Interviewer: The target is the cell division protein BolA, from Pseudomonadota.

Target sequence: MSVQSTIENKLNEALKPAFLEVVNESHQHAGHAHGSTDSHFKAVIVSSAFDGVGMVARHQHVYKILAEMMNNPIHALVLKTYTAEEWQKQQG

Starting binder sequence: EEEEEEDEELFEELGLDEEDATFFFTSAYTMRNVFRRERAGPEASSPAFENTVETIYTRAERLARRSNLDVEDAVRLLVRLVRRALRQ

In silico complex, binder last:
């Protein structure tokens, strides 16, 4: 199972997102000090778990779900978190 | 919960957005795992702590430049997040 699929599975299980996009961006950073595959990811997460939850608490929750993967192998994890209402405004 | 509310206020006070939060939390949880790896060893010691303190300041300087903060503010915020991450 790939690192990306593992991230997707953990987030799907924990947050039951209405929309989830995980992108492996490690290729864009291959020339850096730690340019291995599976090191840089971006996640766009739309979930009702974020309803009424401040931005910092959302990040805290997601990083807690993925905590053991940080630095093993994830070097950087960029998050974009939305409620369904926020996501609708973003698209419209 | 009280700490999360204080962190929300601090982020707003410092003008930090979701991208900034991403950078701070990435650093905090990376350091959490460094701390836990070093403490899991049978000979966890003061040298591991000293190395970790140096890493916090180095990371905080980078975060401060990226987020346009005073280094002291970046250190304070990063330390708060690392401590919370370690309790998990």

The structures and binding changes discussed here are computed predictions, not experimental observations. What happens in the first step, E4G+F11L+F25I?

Designer: The variant is a poorer predicted binder, so the starting design stays. The binder's F25, in helix 2, rests against the target's V56, H59, Q60 and Y63, and isoleucine loses Q60. In helix 1, L11 only grazes the target's V56, where phenylalanine packs, and position 4 gives up a marginal contact. Thinner packing is a plausible cause, but the three substitutions cannot be separated.

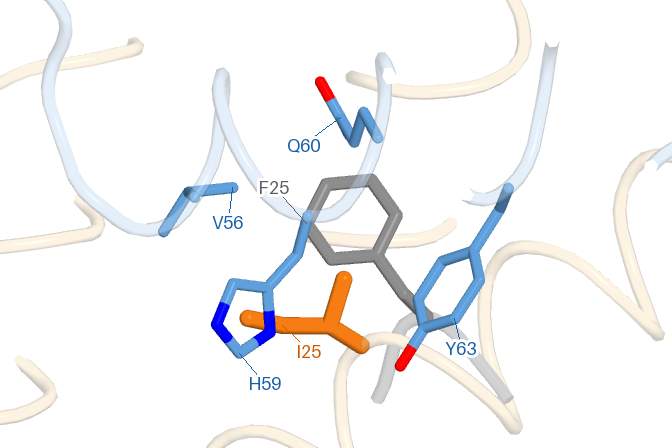
F25I beside the target's V56, H59, Q60 and Y63, with the old side chain gray, the new one orange and target residues blue. These views use one predicted model apiece and draw its polar contacts as dashes; the text goes by what most predictions agree on, which may be fewer bonds.

Interviewer: What does Y29K do?

Designer: It is predicted to impair binding severely. Y29, one turn along helix 2, hydrogen-bonds to the target's Q60 and lies against Y63, K64, A67 and M70. With lysine, no reliable bound arrangement emerges. A flexible, charged chain is probably a poor replacement for a broad ring.

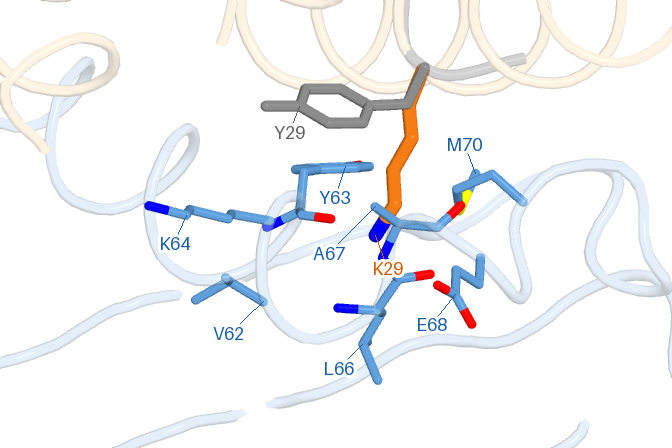
Y29K laid onto the earlier design's pose, near the target's Y63, K64, A67 and M70.

Interviewer: And the uncharged Y29Q?

Designer: This too is predicted to bind far worse, and again the complex cannot be placed with confidence. Glutamine can form hydrogen bonds and carries no charge, which suggests that the missing ring is the common problem.

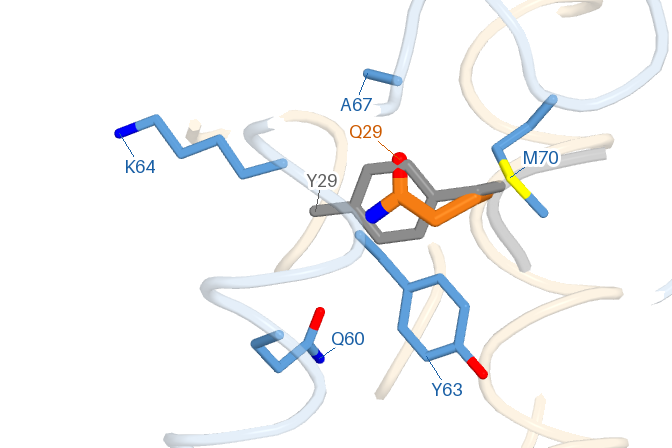
Y29Q with the target's Q60, Y63, K64, A67 and M70.

Interviewer: How does A21L fare?

Designer: Predicted binding is about the same, and the incumbent stays. A21 in helix 2 touches the target's M55 and H59, and leucine reaches V56 as well. However, the binder's T22 and T26 lose hydrogen bonds to the target's Y63 and L77 respectively, which may cancel the extra packing.

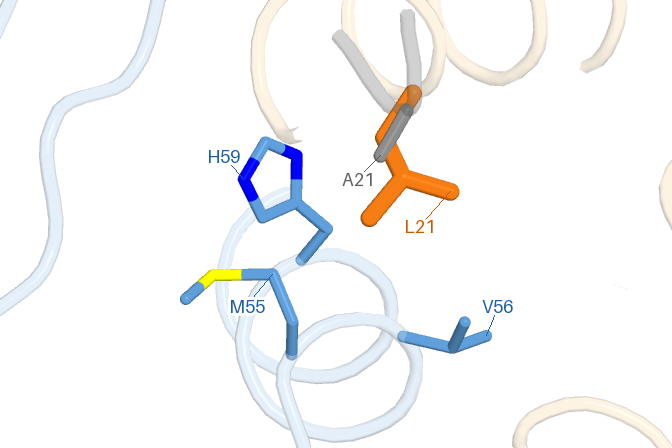
A21L with the target's M55, V56 and H59.

Interviewer: Next door, what about T22S?

Designer: It is predicted to improve binding and becomes the incumbent. Serine keeps threonine's contacts: packing on the target's V78, a hydrogen bond to the backbone of L79, and one from its own backbone to Y63. It adds a hydrogen bond to the target's H59, while the binder's E18 now bonds to that histidine through its backbone instead of its side chain. Dropping the methyl group may let the hydroxyl sit better between the target's helix and strand.

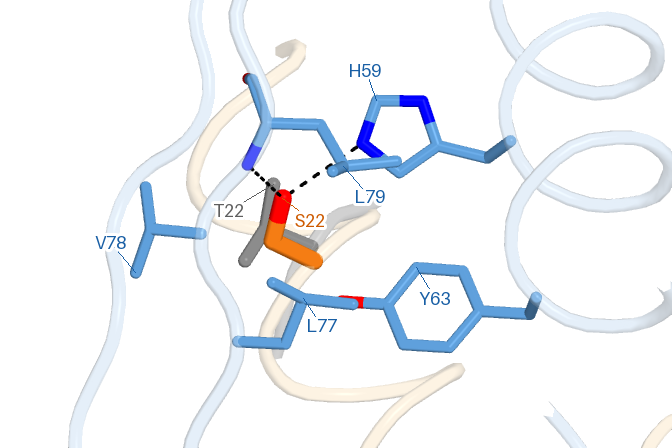
T22S with the target's H59, Y63, L77, V78 and L79.

Interviewer: With S22 in place, what comes of A21L+T26N+T30I?

Designer: It is expected to leave affinity essentially unchanged, so it is not kept. L21 again reaches the target's V56. N26 preserves threonine's hydrogen bonds to the target's Y63 and L77 backbone, and spreads onto A76. I30 extends from the target's N71 to M70 and H75. The added contacts do not explain the lack of gain.

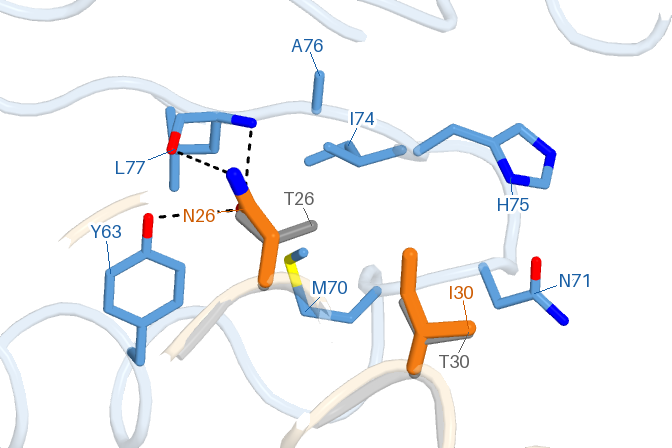
T26N and T30I with the target's Y63, M70, N71, H75, A76 and L77.

Interviewer: What is the result of Y29S?

Designer: A much poorer predicted binder. Serine touches only the target's M70, giving up the bond to Q60 and the packing along Y63, K64 and A67. It has a hydroxyl, like tyrosine, but apparently lacks the reach and surface to serve this helix.

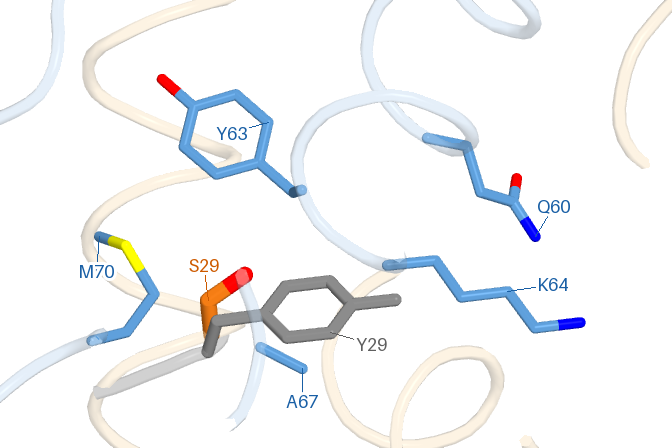
Y29S with the target's Q60, Y63, K64, A67 and M70.

Interviewer: And E4D+A21G+R32L?

Designer: Together they are expected to reduce affinity. D4 loses the target's A57, G21 leaves M55 and hardly meets H59, and L32 loses a faint contact with A67. Glycine also tends to destabilize helices, so it is a reasonable suspect, though it is not tested alone.

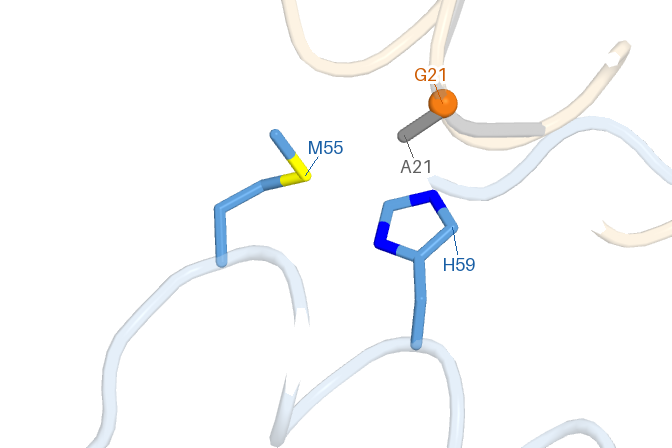
A21G with the target's M55 and H59.

Interviewer: What about F25Q by itself?

Designer: It is predicted to bind far worse than the incumbent. Glutamine makes hydrogen bonds to the target's H59 and Q60, but loses V56, and the binder's E8 loses its bond to the target's A57 backbone. The new polar contacts seem not to repay the loss of a large hydrophobic face.

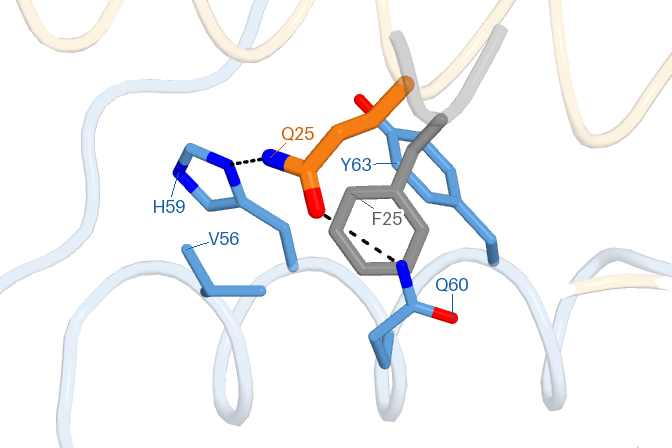
F25Q with the target's V56, H59, Q60 and Y63.

Interviewer: How does E18L turn out?

Designer: It is expected to reduce affinity sharply. E18, early in helix 2, hydrogen-bonds to both the side chain and backbone of the target's T81, and lies against K80, whose charge complements it. Leucine retains the target's M55 and H59 but loses both strand residues. I infer that the carboxylate secures this end of the helix.

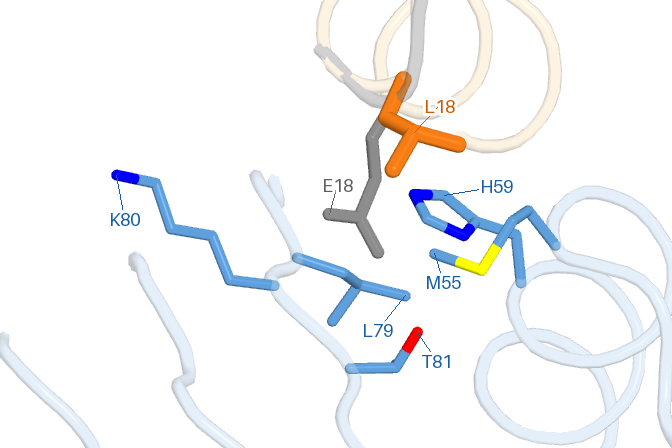
E18L with the target's M55, H59, L79, K80 and T81.

Interviewer: Then E4M+S22W+R84Q?

Designer: That combination is a far poorer predicted binder. M4 still touches the target's A57, and Q84 in helix 5 keeps arginine's hydrogen bond to Q60, though not its packing. W22 loses serine's bonds to the target's H59 and L79 backbone. Replacing a small hydroxyl with a bulky ring is the likeliest cause, but it is not isolated.

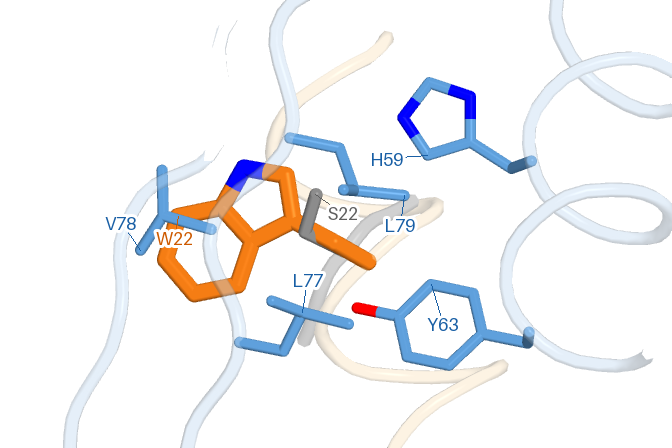
S22W with the target's H59, Y63, L77, V78 and L79.

Interviewer: What happens with E8K+E18I+R37Q?

Designer: It is predicted to impair binding greatly, and no dependable complex appears. In the incumbent, E8 in helix 1 hydrogen-bonds to the backbone of the target's M55, V56 and A57. An acid suits the exposed amide groups at the start of a helix, whereas lysine does not. I18 also cannot make glutamate's bonds to the target's T81, while R37 only brushes N71. Either lost glutamate could account for the result.

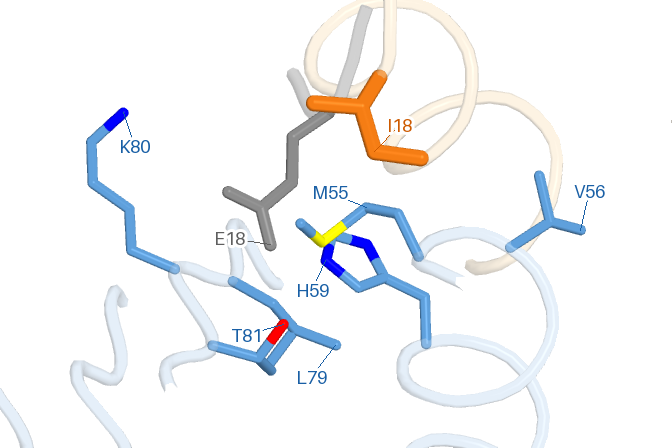
E18I with the target's M55, H59, L79, K80 and T81.

Interviewer: What does F25V do?

Designer: The variant is predicted to bind much worse. Valine still touches the target's H59, Q60 and Y63, but not V56, and the binder's Y29 loses its bond to Q60. Being hydrophobic is apparently not enough: the ring's size and shape seem to matter too.

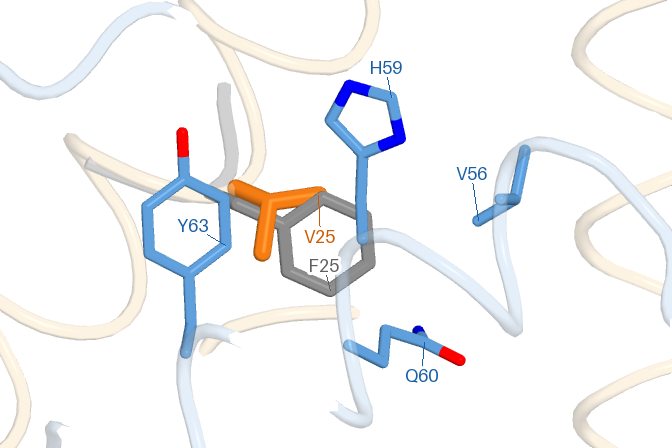
F25V with the target's V56, H59, Q60 and Y63.

Interviewer: And Y29R?

Designer: It is expected to reduce affinity substantially. Arginine is long and has a flat end, yet of tyrosine's partners it keeps only the target's Y63. Its charge may sit badly near the target's K64, but the missing ring better explains why neutral replacements also suffer.

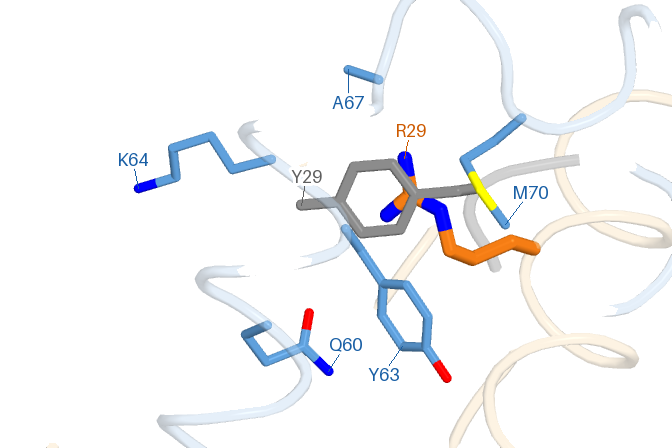
Y29R with the target's Q60, Y63, K64, A67 and M70.

Interviewer: How about E18N+T26L+T30S?

Designer: This is a much poorer predicted binder. N18 is polar but shorter than glutamate, and loses the target's K80 and T81. L26 trades hydrogen bonds to the target's Y63 and L77 backbone for packing on H75 and A76, and S30 only skims N71. Both sets of bonds to the target's strand vanish together, so their shares are unknown.

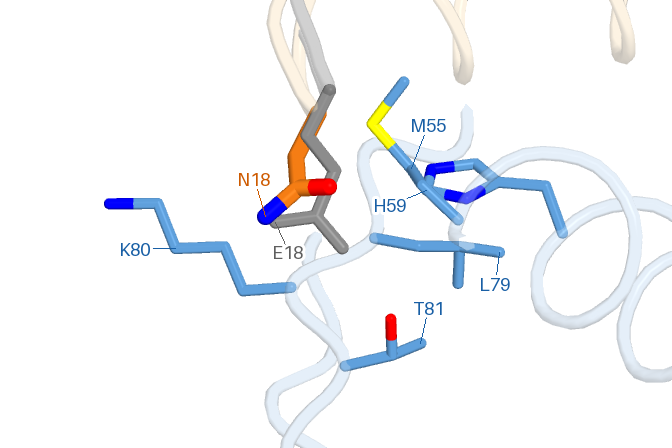
E18N with the target's M55, H59, L79, K80 and T81.

Interviewer: What follows from F11W+F25L+Q88R?

Designer: The set is predicted to impair binding heavily. W11 packs on the target's V56 as phenylalanine does, but L25 loses that residue. R88, at the binder's tip, gives up glutamine's bond to the target's Q60 and its contact with K64, and the binder's Y29 also lets go of Q60. This fits a need for the ring at 25, although the other substitutions may contribute.

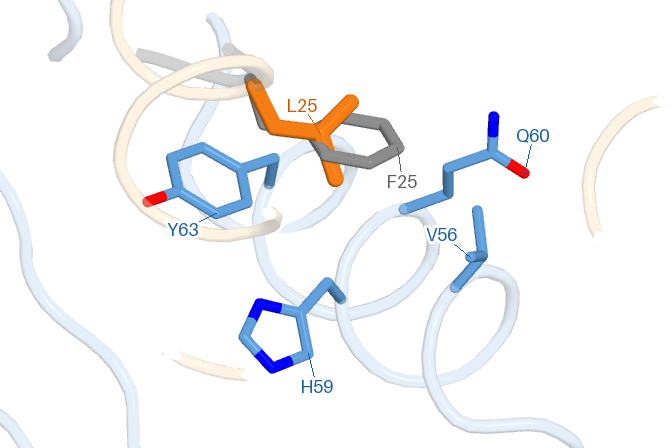
F25L with the target's V56, H59, Q60 and Y63.

Interviewer: And E4Q+A21L+N33S?

Designer: It is a better predicted binder and becomes the incumbent. Q4 keeps the target's A57, L21 adds V56, and S33 retains the bond to M70's backbone while dropping the one to A67. The binder's F11, E18 and F23 gain packing on the target's M55, L79 and V78, respectively. Similar gains appear in steps that bring no improvement, and A21L alone is neutral in the starting design, so the credit belongs to the combination.

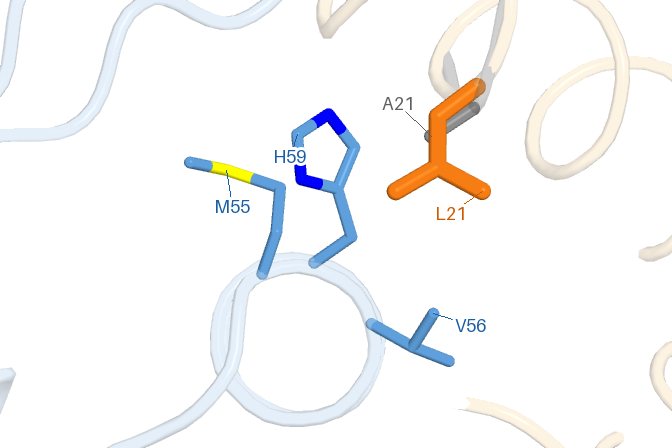
A21L with the target's M55, V56 and H59.

Interviewer: What does F25V do in this background?

Designer: It is predicted to bind worse. Valine now touches only the target's Y63, the binder's S22 loses its bond to H59, and Y29 loses its bond to Q60. Although the neighbouring L21 covers the target's V56 in the incumbent, it apparently cannot stand in for the ring.

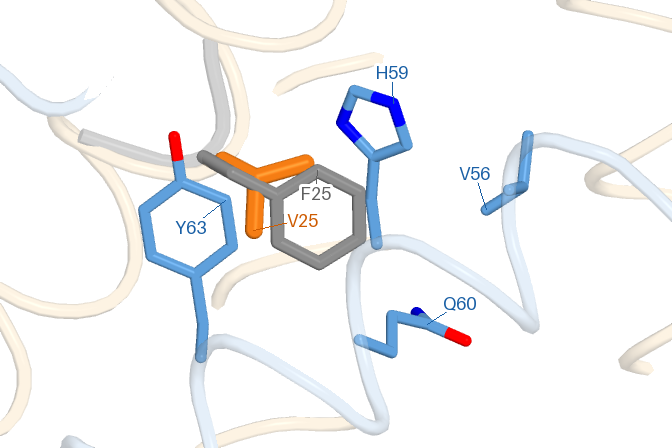
F25V with the target's V56, H59, Q60 and Y63.

Interviewer: And F25L+Y29E+V34T?

Designer: It is expected to reduce affinity drastically. L25 loses the target's V56, E29 merely grazes Y63 and N71, and T34 loses a slight contact with N71. The binder's T26 also comes away from the target's M70 and L77, and T30 from N71. Removing both rings probably loosens this stretch of helix 2.

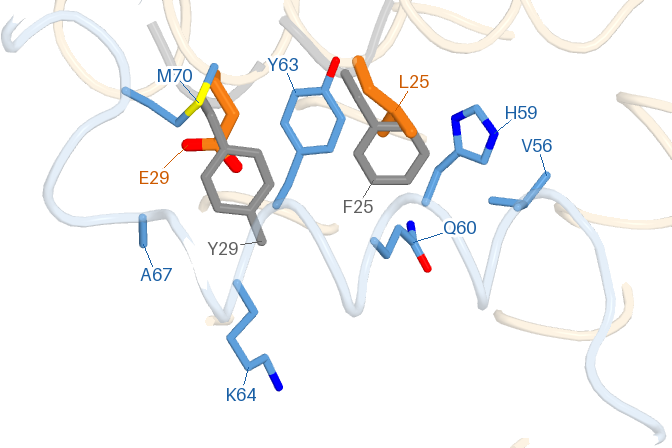
F25L and Y29E with the target's V56, H59, Q60, Y63, K64, A67 and M70.

Interviewer: Which design comes out best overall?

Designer: The one carrying E4Q+A21L+T22S+N33S. It is predicted to bind far better than the starting design, with a confidently modelled interface.

Final sequence: EEEQEEDEELFEELGLDEEDLSFFFTSAYTMRSVFRRERAGPEASSPAFENTVETIYTRAERLARRSNLDVEDAVRLLVRLVRRALRQ

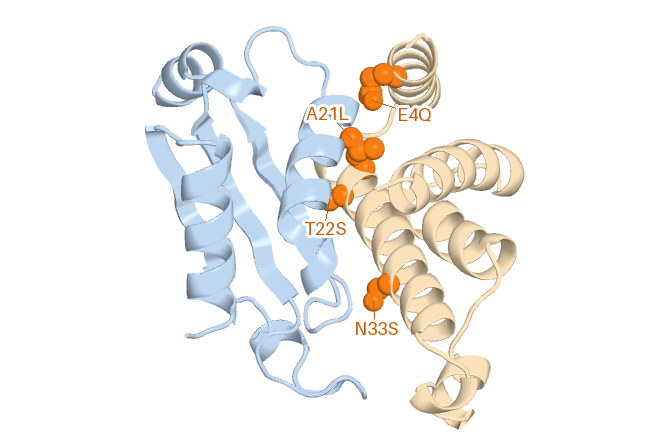
The final complex, with the target pale blue, the binder pale orange and side chains that differ from the start as orange spheres.

Interviewer: So what does this target want from a binder?

Designer: The predictions favor a helix that lays two aromatic rings along the target's helix from V56 to M70: phenylalanine at binder position 25 and tyrosine at 29. Every variant replacing either is a poorer predicted binder, though other aromatics are untested.

Along the target's strand from L77 to T81, they favor hydrogen-bonding side chains: glutamate at binder position 18, a small hydroxyl at 22, preferably serine, and probably threonine or asparagine at 26. Glutamate at 8 appears suited to the target's M55 to A57 backbone, although it is never changed alone. Leucine fits at binder position 21, with a predicted gain only alongside Q4 and S33.

They argue against removing the rings or the acid at 18 and, less certainly, against bulk at 22, glycine at 21 and a positive charge at 8. Extra contacts alone do not ensure better predicted binding.